User: An exposed tryptophan lies on a strand of this luciferase domain-containing protein from Chloroflexota, with loops and charged side chains around it. I have a 65-residue helical minibinder for that site.

Target: MQAAISQWEDVTVVSHRFGGIEFRLGKVEIGHVHRDGLVDIPFTRAIREVVVAEMLAEPHHILPDTGWISFWVGRTGRVEQAIDLMRLSYLQKRSRREPAAAAKAETLPFSQDVLAAAFPVR

Starting binder: SNIATKKEIKEQKAMAKALIKKHEAKGNYDLVSVLRNIVDILDYGYDDYYTPAEMLAVLKKIAKM

Here is the predicted structure of the unmutated complex.
Amino acid sequence: MQAAISQWEDVTVVSHRFGGIEFRLGKVEIGHVHRDGLVDIPFTRAIREVVVAEMLAEPHHILPDTGWISFWVGRTGRVEQAIDLMRLSYLQKRSRREPAAAAKAETLPFSQDVLAAAFPVR
Amino acid sequence: SNIATKKEIKEQKAMAKALIKKHEAKGNYDLVSVLRNIVDILDYGYDDYYTPAEMLAVLKKIAKM
């Protein structure tokens, strides 16, 4: 997971105290992984609603009313889905300054409803 | 949708930063991540939160934790 995400353009890795790692695009966090394999990803509330409704992730494990999602990547979890969710966060945040980044999300295995929430037509 | 004033943004950012210090000292690093994201939202714009009242409600909830 870390090896794949750390290769993405402008992504840096930050170690957390007491374990875990955070991925950043510049100063903005795109998500983090707890030592036990719990993944937390900050989305907009619009994206979080669709992602949770499609059962791709759960509401945040502490603050379920936010745009954050939680996804468990234990021994039985889906590491590929966690990477895809992290890439959605990465591309959504990158598209704030570089709108063309949104087109790269078409290769991700997400529904048109997820993609429309992440990259609304302007 | 409701757009935050410059005063509201400044006040909510100051509240978030104070809560970061509190929760770092307590070791509540999940809350610190959420609070840092709130600072990023306030710097970028309210795309994640549609009203200043909703943002304040989240900050007040975190303040009680």

Model: That tryptophan is the target's W68, which binder helix 2 lies against, while helix 3 reaches the target's L63 and R45. All structures and binding effects here are computed, and none is measured.

User: What do N37H in helix 2 and Y46E in the following loop do?

Model: The variant is more likely to bind, by the model, and becomes the parent sequence. H37 keeps the asparagine's contact with target W68 and adds P42. Where Y46 had no steady partner, E46 forms a salt bridge with target R96, as binder D48 now does too. Either mutation could account for the gain.

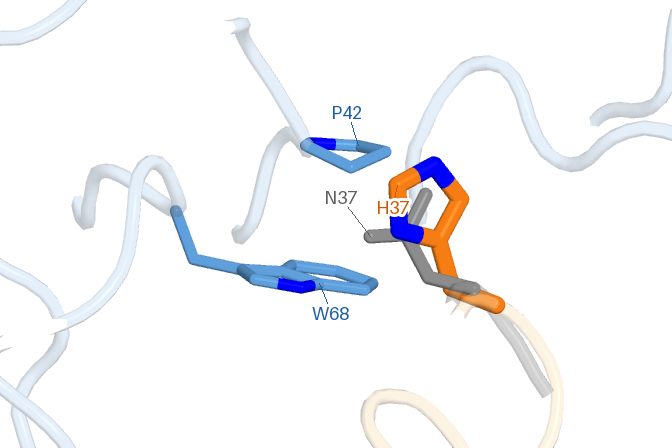
N37H beside target P42 and W68, with the old side chain gray, the new one orange and target residues blue. These views use one predicted model apiece and draw its polar contacts as dashes; the description keeps to bonds found in a majority of the models.

User: And L31V in helix 2 with D48N in the loop?

Model: The predicted effect is negative, so neither is kept. V31 still touches target L63, but neutral N48 trades the salt bridge to target R96 for a hydrogen bond and leaves T44. The lost charge may matter, though the smaller valine could share the blame.

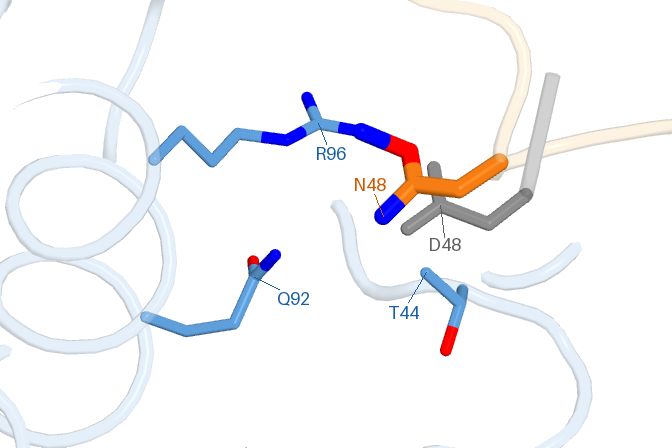
D48N with target T44, Q92 and R96.

User: What about K61R in helix 3?

Model: The prediction is essentially unchanged, and K61 stays. Both long, positive side chains rest against target L63 and pair with D65.

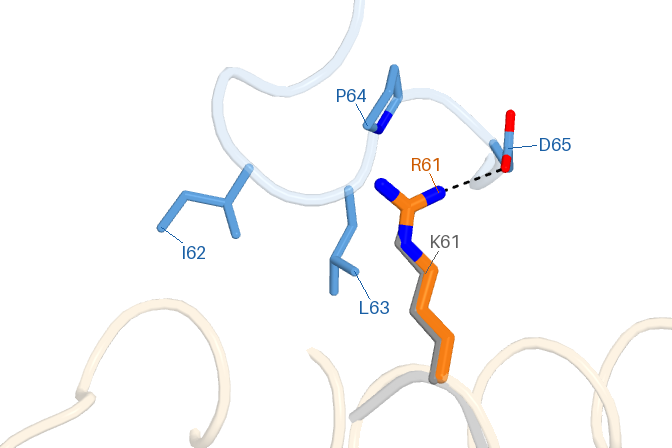
K61R with target I62, L63, P64 and D65.

User: E24Q in helix 1, together with S33N in helix 2?

Model: The predicted effect is neutral, and the parent sequence stands. E24 only grazed target R17, and Q24 has no steady partner. N33 gains packing and a hydrogen bond with target H32, to no net benefit.

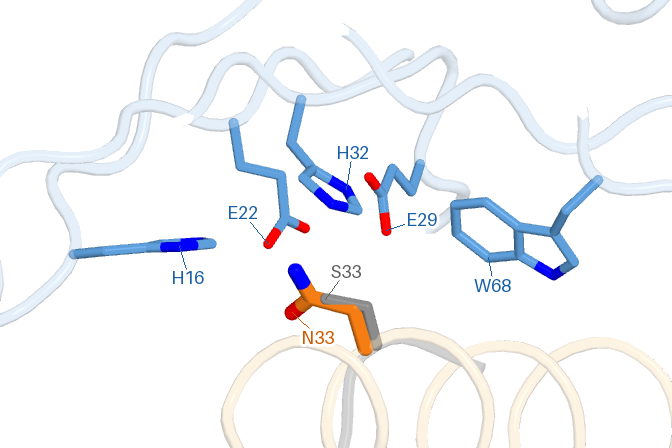
S33N with target H16, E22, E29, H32 and W68.

User: What if that serine is mutated alone, as S33A?

Model: Binding is about as likely, by the model, so S33 remains. Both residues merely brush target E29, H32 and W68, suggesting that the hydroxyl contributes little.

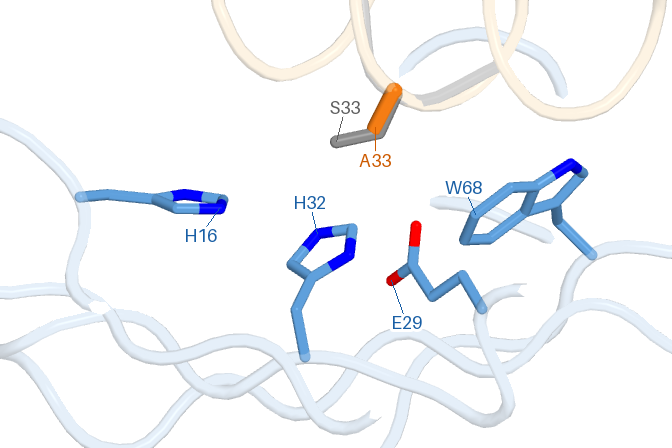
S33A with target H16, E29, H32 and W68.

User: How does Y29H in helix 2 fare?

Model: It makes no real predicted difference and is not adopted. Histidine keeps a ring against target F18 but loses the tyrosine's hydrogen bond to R17, while binder D30 gains one to target H32.

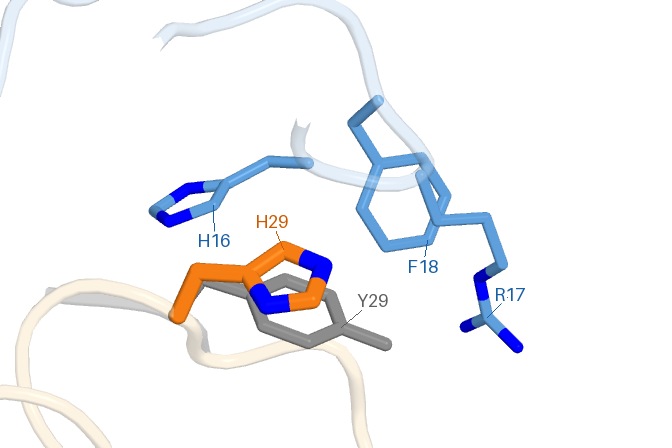
Y29H with target H16, R17 and F18.

User: Back in the loop, what does E46N do?

Model: This variant is less likely to bind, by the model, and E46 is retained. Asparagine loses the salt bridge and hardly reaches target R96, and binder Y49 loses its hydrogen bond to that arginine too. A long, acidic side chain appears to help secure this loop.

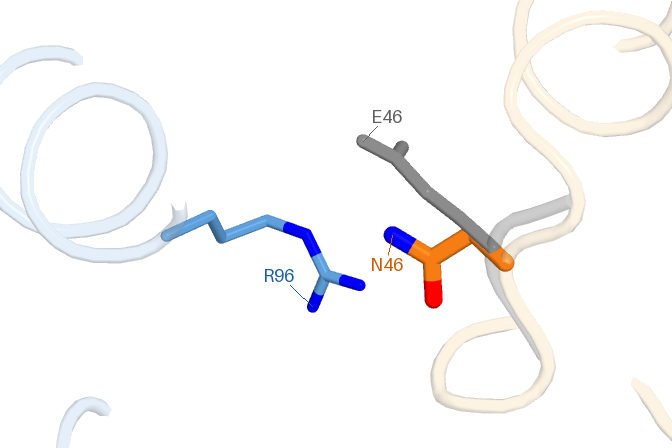
E46N with target R96.

User: And E54W in helix 3?

Model: The predicted effect is strongly negative, so E54 stays. Tryptophan lies against target R45 and D65 but cannot replace the glutamate's salt bridge to R45. Binder Y49 also loses its bond to target R96. Extra surface seems a poor substitute for a complementary charge.

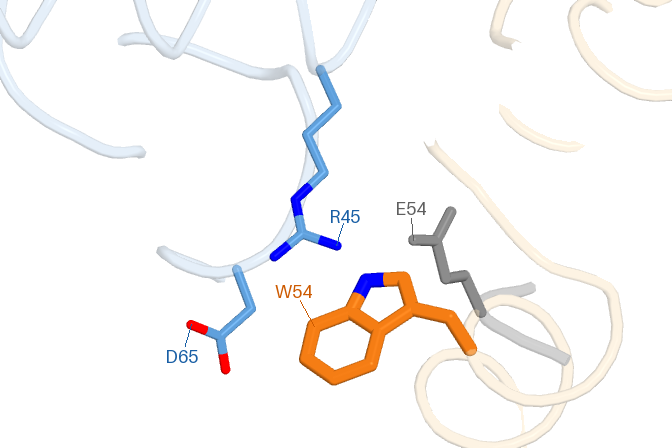
E54W with target R45 and D65.

User: What about H37W in helix 2?

Model: By the model, it is far less likely to bind, and H37 is kept. The larger ring still meets target P42 and W68 and adds T66. However, binder D48 switches its salt bridge from target R96 to R45, and binder Y44 leaves target V28. The bulk probably disturbs the neighboring contacts.

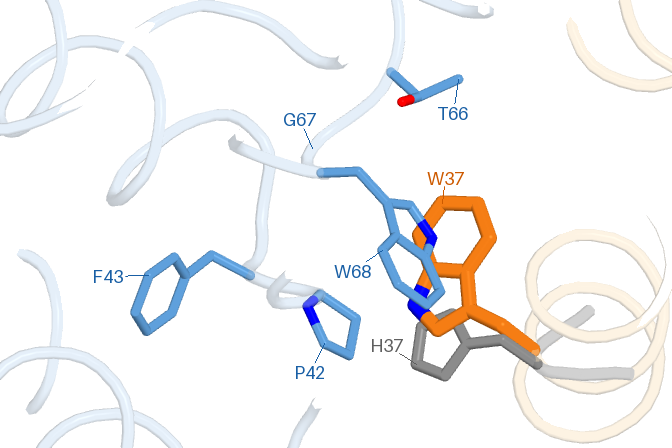
H37W with target P42, F43, T66, G67 and W68.

User: What happens with I62K in helix 3?

Model: The predicted effect is large and negative, and the mutation is dropped. Isoleucine nestled against target L63, which lysine scarcely touches. The binder shifts, and its D30 loses hydrogen bonds to target H34 and H61. A charged side chain likely suits this hydrophobic contact poorly.

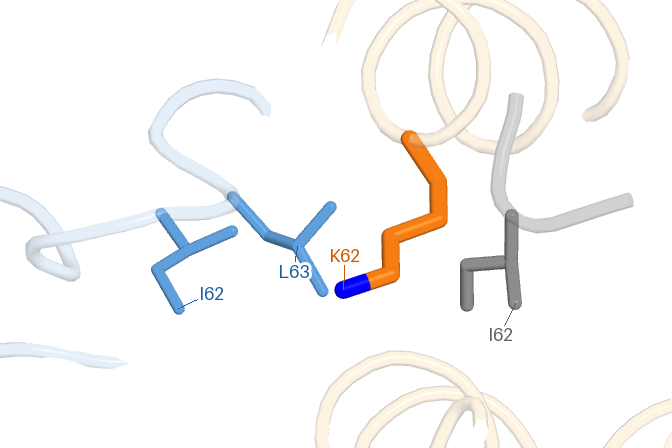
Binder I62K with target I62 and L63.

User: And D40T in binder helix 2?

Model: The predicted effect is positive, making this variant the parent sequence. Aspartate only skimmed target K27 and V28, whereas threonine packs against V28, plausibly helped by its methyl group. Elsewhere, binder D30 bonds to target H32, binder S33 settles against target W68, and binder D48 forms a backbone-to-backbone hydrogen bond with target R45.

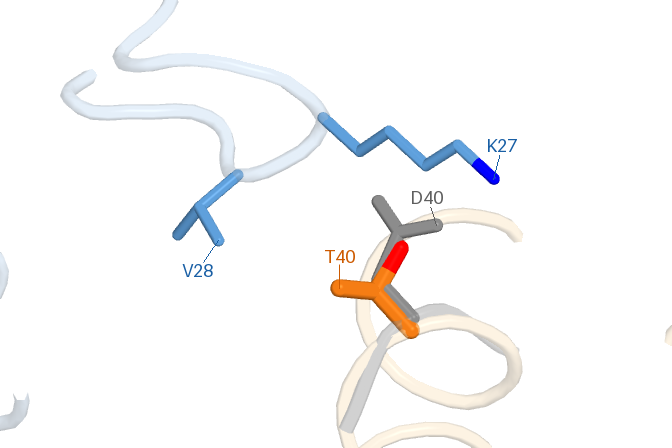
Binder D40T with target K27 and V28.

User: With T40 in place, what does S33A do?

Model: The model again finds binding about equally likely, so serine stays. Alanine loosens the contact with target W68, and binder D30 loses its bond to target H32. Neither contact seems essential.

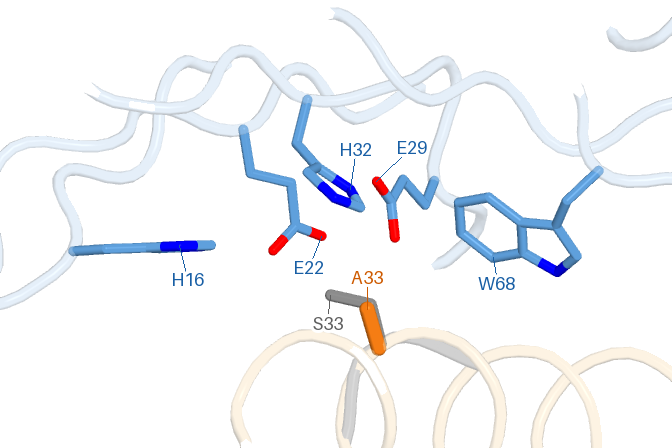
S33A with target H16, E22, E29, H32 and W68.

User: How about D48E in the loop with E54M in helix 3?

Model: The pair is less likely to bind, by the model, and is set aside. E48 keeps the salt bridge to target R96 but loses the backbone bond to R45. M54 touches target R45 without pairing with its charge. That echoes E54W, although either mutation could be responsible here.

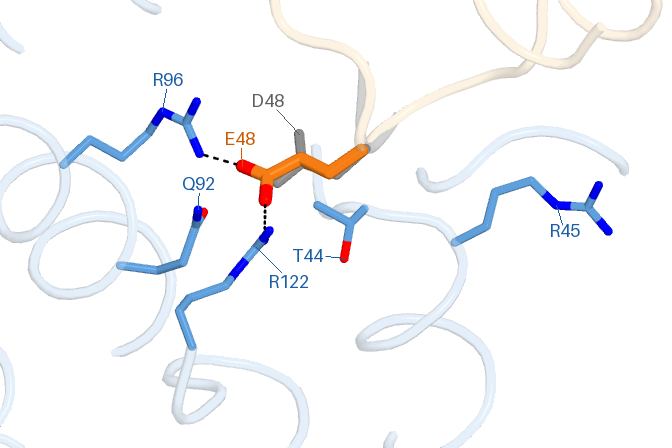
D48E with target T44, R45, Q92, R96 and R122.

User: And Y29H in this parent sequence?

Model: The prediction holds about level, and Y29 remains. Histidine gives up packing against target R17 but keeps F18, so either ring appears adequate.

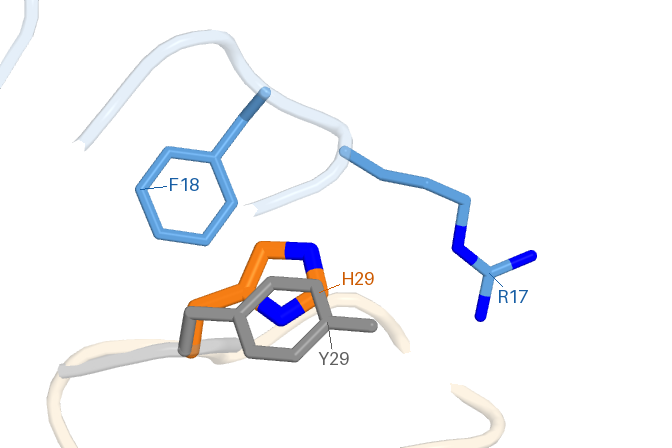
Y29H with target R17 and F18.

User: What does D48Y do in the loop?

Model: Its predicted effect is negative, so D48 is retained. Tyrosine contacts target T44 and hydrogen-bonds to R96, but the salt bridge to R96 and the backbone bond to R45 are gone. Every replacement tried here loses at least one of those, suggesting that aspartate offers both the charge and the fit.

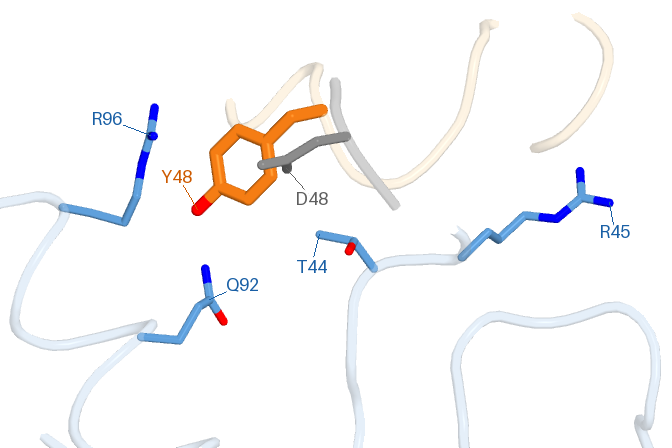
D48Y with target T44, R45, Q92 and R96.

User: What about G27F and Y49S, in the loops flanking helix 2?

Model: Together they make binding less likely, by the model, and neither is carried forward. F27 covers target R17 and F18, which glycine hardly reached, but binder Y29 leaves F18. S49 gains a backbone hydrogen bond to target R45 while losing the tyrosine's packing on F43 and T44 and its bond to R96. The two effects cannot be separated.

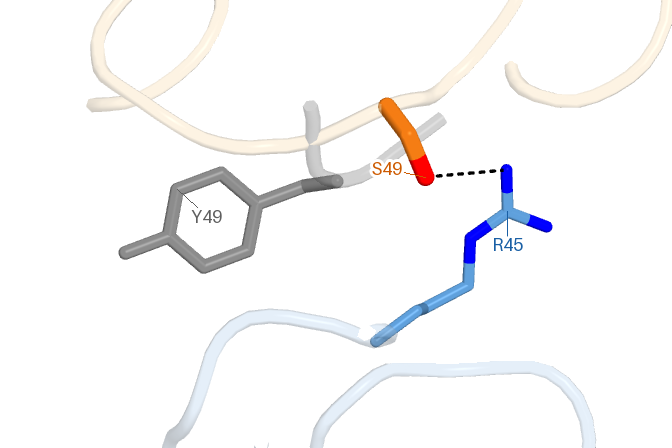
Y49S with target R45, the old binder laid onto the new pose.

User: Which design comes out best, and what does this target want?

Model: The best carries N37H, D40T and Y46E. By the model, it is far more likely to bind than the start, and its interface is confidently predicted.

Final binder: SNIATKKEIKEQKAMAKALIKKHEAKGNYDLVSVLRHIVTILDYGEDDYYTPAEMLAVLKKIAKM

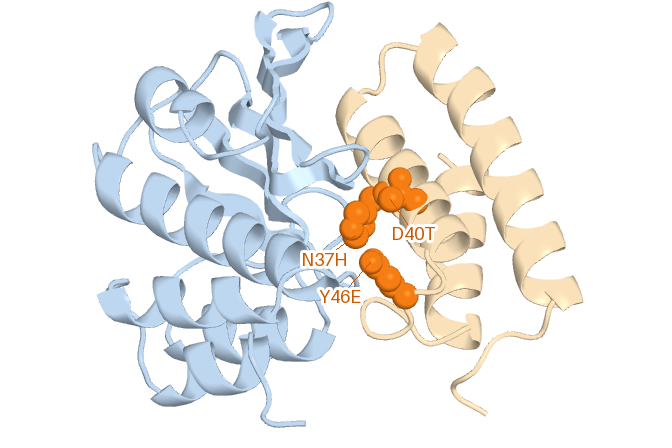
The final complex, with the target pale blue, the binder pale orange and side chains that differ from the start as orange spheres.

The predictions favor acidic side chains facing the target's arginines: binder E46 and D48 at R96, and binder E54 at R45. They also favor hydrophobic cover for target L63, with binder I62 joined there by L31 and V34. Moderate size appears to suit helix 2, where H37 meets target P42 and W68 and T40 meets target V28.

Binder Y49 lies against target F43 and T44, and binder D30 bonds to target H32, H34 and H61, though neither was mutated alone. Binder position 29 tolerates either ring tried, 33 accepts small residues, and 61 takes lysine or arginine. The predictions argue against neutralizing the three arginine-facing acids, placing tryptophan at 37 or 54, or putting lysine at 62.